Designing a minibinder against leucine-responsive regulatory protein from Ruminobacter

Target sequence: MDKNMDSVRGLDFGRGGRHVKAPDETDLKILSELRNNGRISNVDLSKKIGLSPTPCLERVRSLENSGYITGYTAKLNYSLLGQSVLFLVMVKFDRRVPGAVESFRSFVNGNSRIFGCMFITGAFDCVLKVRVGDVDEYSGFLRSELSAQPGIAEIQSSVVLDSIE

Starting binder sequence: PRRVQGPEGRERVRAAIERGEPITIVARRNPRGERVYLLAARDPERDIQYEAQMPDARSALRVLLKAARGEPVSDAELEPFPR

Folding the sequences together gives this model.
């Protein structure tokens, strides 16, 4: 196939000022399989997709290099790791305190108890996922670490009772 | 949401616990700049948040977890401490 025809057939999603080729139907199947099992061997993936292993691997690497696949991770049993309690934590900043968000980003990035931080619209400014071993650990985290951050007006904590995967 | 504290707030939080309705912990600064901890129950239809001040974060968290597990919460566990 002509190089010019490859560039013409690519879709331009235009976001961020770079050209990213749209995934075709085969690429979408690859993404779906990897979403369900990121440890699938390339041989097994190629069989599921209907490709030989080499073109399958090339497509996977193209999806990674293009940014459609941003990484791989493990699902962990946090109860066995002593982090059996999950809190969903809503945070509101005092808008009169300059630099509160920047300070908060540093705090989040340096805190091993925080497993996620999402900035949101609405009554609260962000949501944290926090894992601890027990109530006393969360009490200490809440009082001595999170509440001590400058420019936090309010914190609202919910214990997560169950998650549906 | 409009916040309701004091005896009404405490009674509505107690009722929410008794009914197995969701409650949360709120940490906020009071006018003197001190961090206070409250149990909160939300009435979304009226856009009201009922709040009961607790003595400290630990006592609030104990009640939160007991309520979440459906365990009984005594009146003493919900009382603010004397000043």
């Amino acid at each position: 196939m002509d190089k010019n025809m490859d560039s013409v057939r690519g879709l331009d999603f235009g976001r961020g000022g770079r050209h990213v080729k749209a995934p075709d139907e085969t690429d979408l199947k690859i993404l779906s399989e990897l979403r369900n099992n990121g440890r699938i061997s390339n041989v097994d993936l190629s069989k599921k997709i209907g490709l030989s292993p080499t073109p399958c691997l090339e497509r996977v690497r193209s999806l990674e290099n293009s940014g459609y696949i941003t990484g791989y991770t493990a699902k962990l049993n946090y109860s066995l790791l002593g982090q059996s309690v999950l809190f969903l934590v809503m945070v509101k900043f005092d808008r009169r305190v300059p630099g509160a968000v920047e300070s908060f980003r540093s705090f989040v990035n340096g805190n091993s108890r925080i497993f996620g931080c999402m900035f949101i619209t609405g009554a609260f400014d962000c949501v944290l996922k926090v894992r601890v071993g027990d109530v006393d650990e969360y009490s200490g985290f809440l009082r001595s670490e999170l509440s001590a951050q400058p420019g936090i007006a309010e914190i609202q904590s919910s214990v997560v009772l169950d998650s549906i995967e | 949401p409009r916040r309701v504290q004091g005896p009404e707030g405490r009674e509505r939080v107690r009722a929410a616990i008794e009914r197995g309705e969701p409650i949360t912990i709120v940490a906020r600064r009071n006018p003197r700049g001190e961090r206070v901890y409250l149990l909160a129950a939300r009435d979304p239809e009226r856009d009201i948040q009922y709040e009961a001040q607790m003595p400290d974060a630990r006592s609030a968290l104990r009640v939160l977890l007991k309520a979440a597990r459906g365990e009984p919460v005594s009146d003493a566990e919900l009382e603010p401490f004397p000043r």

All structures and effects on binding described here are computational predictions, not measurements.

1. The starting binder is the first parent, meaning the best design so far, and it receives R3->K and L65->I. R3, in strand 1, forms a salt bridge with target E154, while L65, in helix 2, rests against target V135. The pair is predicted to be harmless but brings no gain, so the parent stays. K3 keeps the bridge, and I65 touches target V135 and V159. Preserving charge at one site and hydrophobicity at the other probably explains the tolerance.

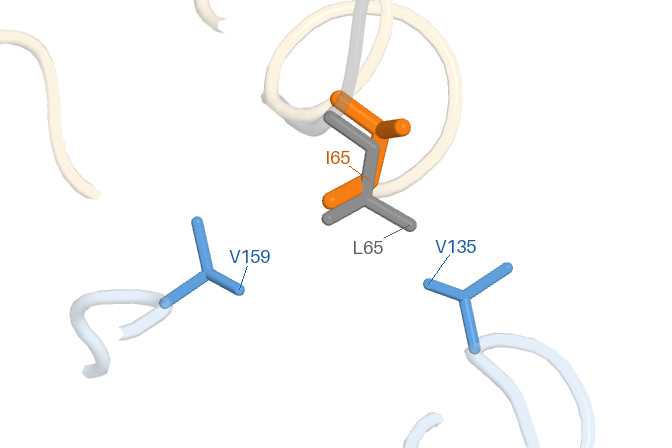
L65->I beside target V135 and V159, with the old side chain gray, the new one orange and target residues blue. These views use one predicted model apiece and draw its polar contacts as dashes; a bond that most other predictions lack is treated as absent in the text.

2. The edit R62->D reverses the charge of a helix 2 residue that only grazes target V135. It is predicted to be harmless and is not kept. D62 grazes the same valine, so the position seems too peripheral for its charge to matter much.

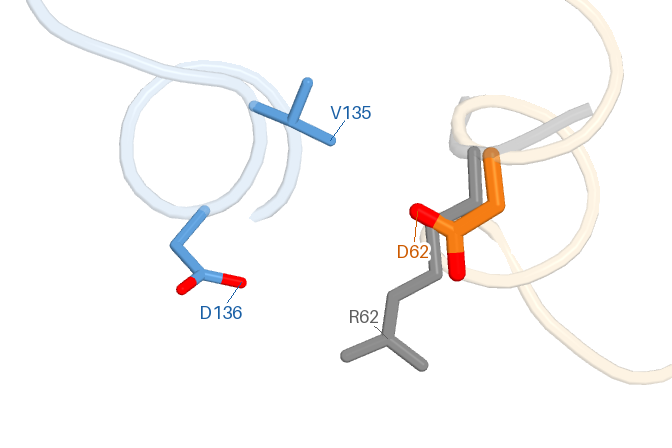
R62->D with target V135 and D136.

3. In strand 2, R28->E replaces an arginine that forms a salt bridge with target E154. The prediction is that this is harmful, and the parent stands. E28 cannot be placed reliably, so its contacts are unknown. A likely cause is that attraction between opposite charges gives way to repulsion between glutamates.

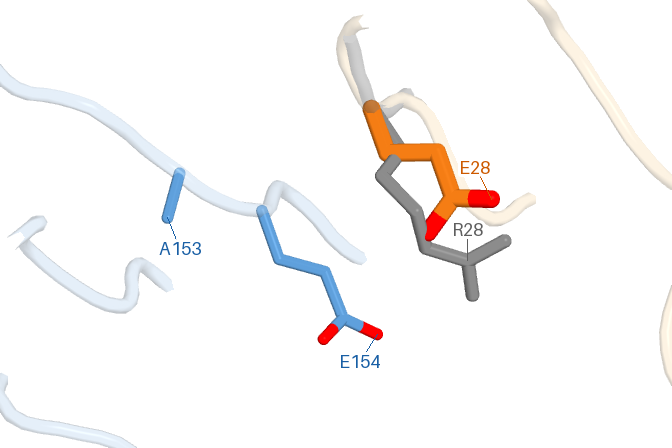
R28->E near target A153 and E154.

4. This round tries R58->K in helix 2, where the arginine pairs with target D136 and its backbone hydrogen-bonds to target S139. The edit comes out as harmless in the prediction and is set aside. K58 keeps the salt bridge but loses the hydrogen bond, while binder R35 gains contact with target R143. Lysine appears to be an adequate substitute.

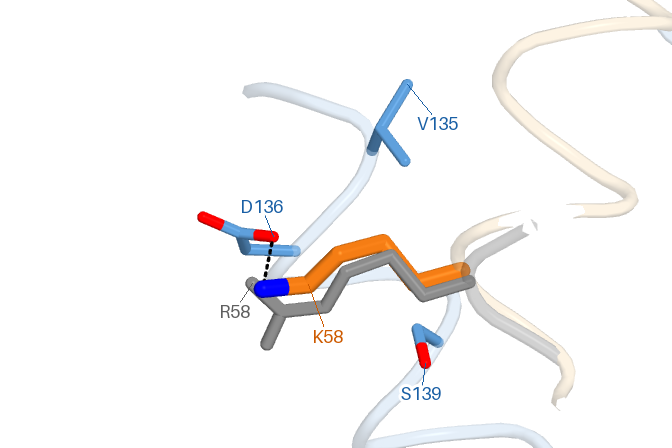
R58->K with target V135, D136 and S139.

5. Next, R28->E is combined with R62->E. R28 bridges to target E154, and R62 lies just within reach of target V135. Together they are predicted to be harmful, and both are dropped. Neither glutamate has a dependable modelled position. R28->E is harmful alone and could account for the result, which leaves the effect of R62->E unknown.

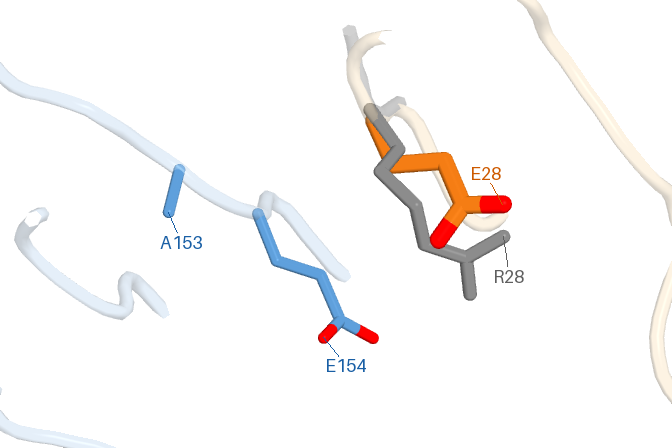
R28->E, from the paired edits, near target A153 and E154.

6. In strand 3 comes R35->W. The arginine lies against target S147 and hydrogen-bonds to the backbone of target S147 and I152. This edit is predicted to be very helpful, and the design becomes the parent. W35 retains the bond to S147 and packs against target S147, I152, A153 and I155. The broad indole ring probably covers this largely nonpolar patch better than a flexible, charged chain, while its NH can still donate a hydrogen bond.

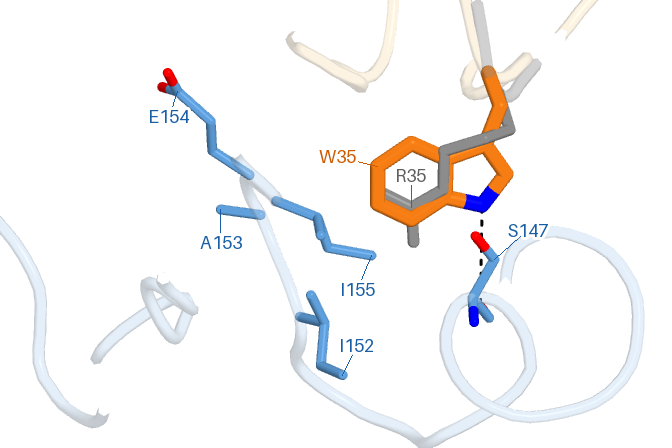
R35->W with target S147, I152, A153, E154 and I155.

7. The edits are Y37->F and R62->N. Y37, in strand 3, leans on target L142, and R62 brushes target V135 and D136. A harmful effect is predicted, so neither is adopted. F37 still meets L142, and N62 still brushes V135. These small differences do not explain the loss. The tolerance of R62->D casts some suspicion on removing the tyrosine hydroxyl, but neither edit is tested alone.

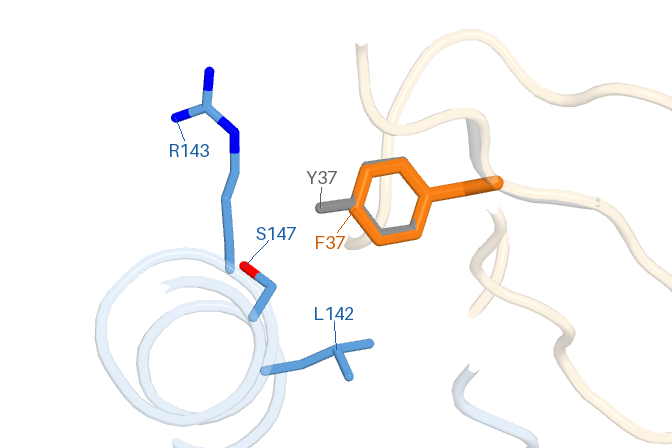
Y37->F with target L142, R143 and S147.

8. Here R3->K accompanies L61->Y. R3 pairs with target E154, while L61, in helix 2, sits among target F87, V135, Y138 and S139. The combination is predicted to be harmful and is discarded. K3 now has no lasting contact with the target. Y61 trades target S139 for D134, and binder A57 meets S139 instead. Tyrosine may be too bulky here and shift the helix, although the lost salt bridge could also contribute.

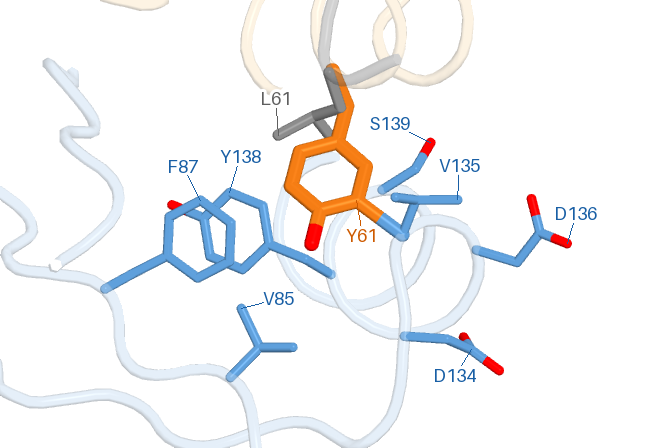
L61->Y among target V85, F87, D134, V135, D136, Y138 and S139.

9. This round makes I25->L and L64->H. I25, in strand 2, forms a backbone-to-backbone hydrogen bond with target S157, and L64, in helix 2, touches target V159. The pair is predicted to be helpful and gives the new parent. L25 keeps the backbone bond and also packs against S157. H64 stays against V159 and hydrogen-bonds to its backbone. Binder R29 gains hydrogen bonds to the backbone of target I152 and A153. A closer fit along the target strand may explain the gain, but neither edit can take the credit alone.

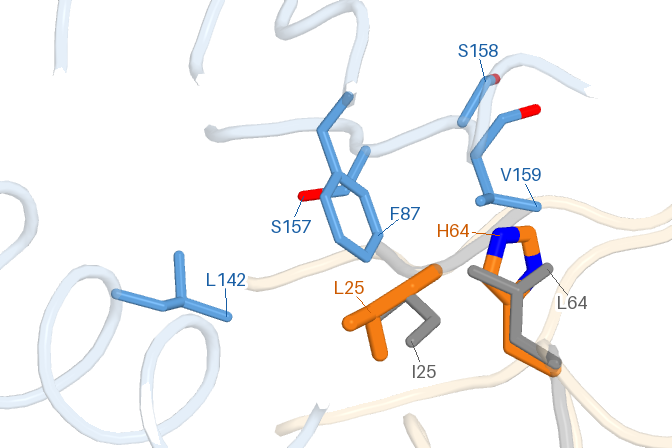
I25->L and L64->H with target F87, L142, S157, S158 and V159.

10. With R58->E, the arginine bridging to target D136 becomes an acid. The reversal is predicted to be harmless, without improving on the parent, which stays. E58 packs against and hydrogen-bonds to target S139, and forms a salt bridge with target R143. This target helix offers both charges, which probably lets either kind of side chain find a partner.

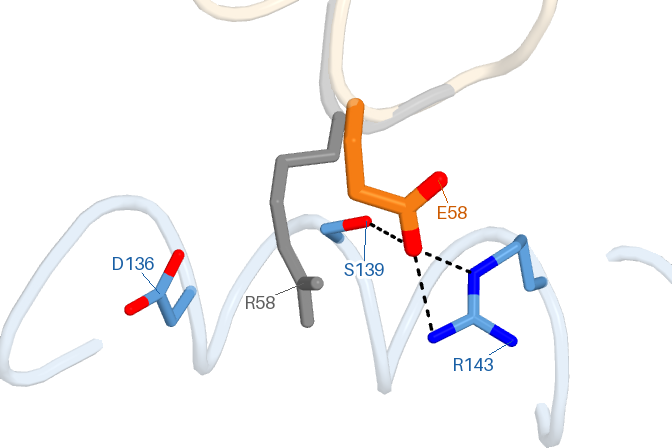
R58->E with target D136, S139 and R143.

11. R29->K and A57->L are tried together. R29, in strand 2, hydrogen-bonds to the backbone of target S147 and I152 and pairs its own backbone with target A153. A57, in helix 2, touches target R143. Predicted to be harmless but no better, the edits are left behind. K29 keeps only the backbone pairing, while L57 packs against target S139 and L142. New packing may offset the lost bonds, or both changes may matter little.

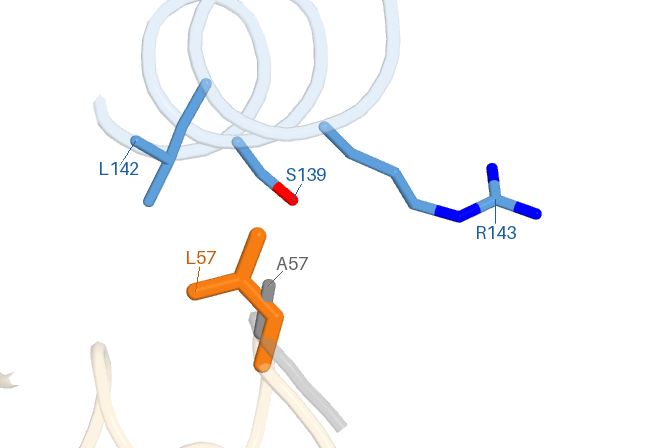
A57->L with target S139, L142 and R143.

12. F81->M alters a loop residue with no persistent target contact. The predicted effect is neutral, and the parent is unchanged. M81 also makes no lasting contact, so the interface presumably gains and loses little.

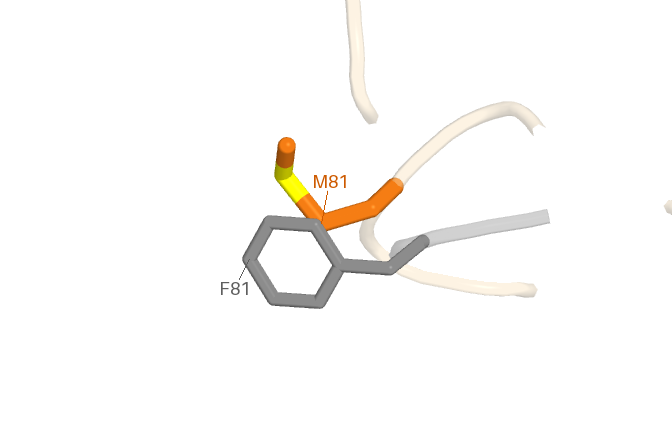
F81->M, with no target residue near enough to be drawn.

13. R58->N puts a neutral amide in place of the arginine paired with target D136. This is predicted to be harmless, and R58 stays. N58 hydrogen-bonds to target S139 and forms no salt bridge. Since lysine, glutamate and asparagine all serve about equally well, the position seems to need no particular charge.

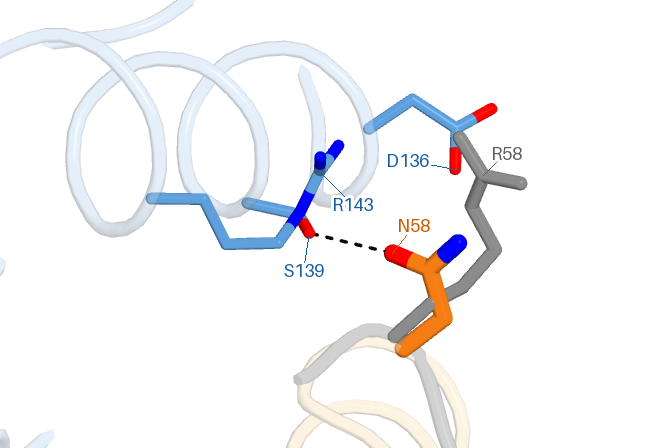
R58->N with target D136, S139 and R143.

14. The edits are R3->Q and A27->V. R3 bridges to target E154, and A27, in strand 2, shares a backbone hydrogen bond with target I155. The result is predicted to be very harmful, and both are rejected. Q3 has no stable contact. V27 keeps the backbone bond and packs against I155, but binder R29 loses its bonds to target I152 and A153, and binder W35 loses contact with A153. The branched valine may wedge the strands apart, though its effect cannot be separated from the loss of charge at position 3.

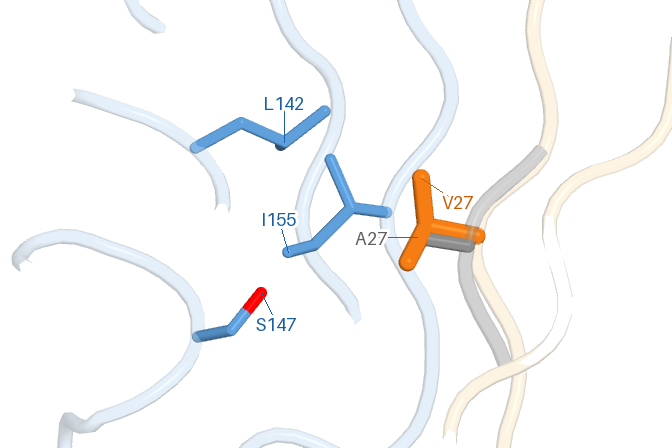
A27->V with target L142, S147 and I155.

15. L61->A is paired with P80->A. L61 contacts target F87, V135, Y138 and S139, whereas P80 lies in a loop without steady target contact. The prediction finds the pair helpful, and it is carried forward. A61 touches only Y138 and S139, and A80 stays clear of the target. Binder L25 now packs against target Y138 and L142 instead of S157, and binder A27 against target I155. Meanwhile binder V26 loses contact with target E154, and binder R29 its bond to target I152. A smaller residue at 61 may let the binder settle closer, consistent with the tyrosine result, but a contribution from P80->A cannot be excluded.

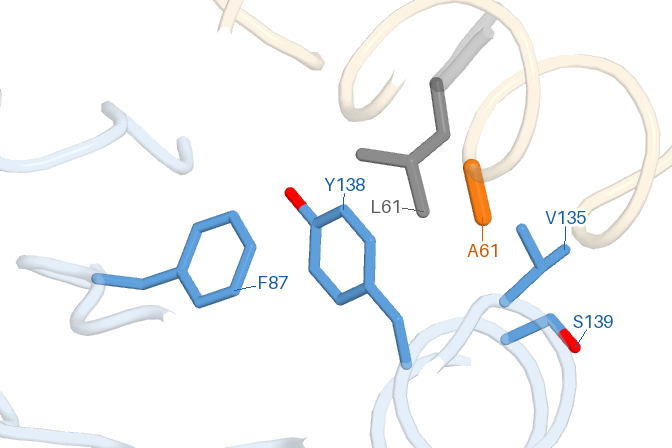
L61->A with target F87, V135, Y138 and S139.

The best design comes from round 15 and carries I25->L, R35->W, L61->A, L64->H and P80->A. It is predicted to bind far better than the start, with a confidently modelled interface.

Final binder sequence: PRRVQGPEGRERVRAAIERGEPITLVARRNPRGEWVYLLAARDPERDIQYEAQMPDARSAARVHLKAARGEPVSDAELEAFPR

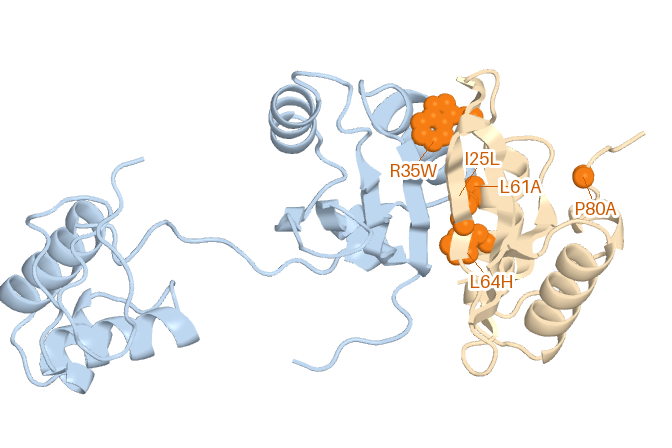
The final complex, with the target pale blue, the binder pale orange and the side chains that differ from the start as orange spheres.

The predictions favor a binder that pairs its backbone with the target strand at I155 and S157, here through binder A27 and L25. Beside that pairing, they favor tryptophan at binder position 35 to cover target S147, I152, A153 and I155, the clearest gain from a single edit. Target E154 calls for positive partners, supplied by binder R28 and R3, and glutamate at 28 is best avoided.

Against the target helix, the favored arrangement has leucine at binder position 25 reaching target Y138 and L142, a small residue at 61, and a hydrophobic one at 65 meeting target V85, F87, V135 and Y138. Histidine suits binder position 64, where it ends up hydrogen-bonded to target Y138 and packed against target S158 and V159. The support for positions 25, 61 and 64 comes from paired edits, as do the reasons for caution about valine at 27, tyrosine at 61, and giving up R3 or Y37. Binder position 58 accepts varied polar side chains, while the substitutions tried at 62 and 81 offer no predicted gain.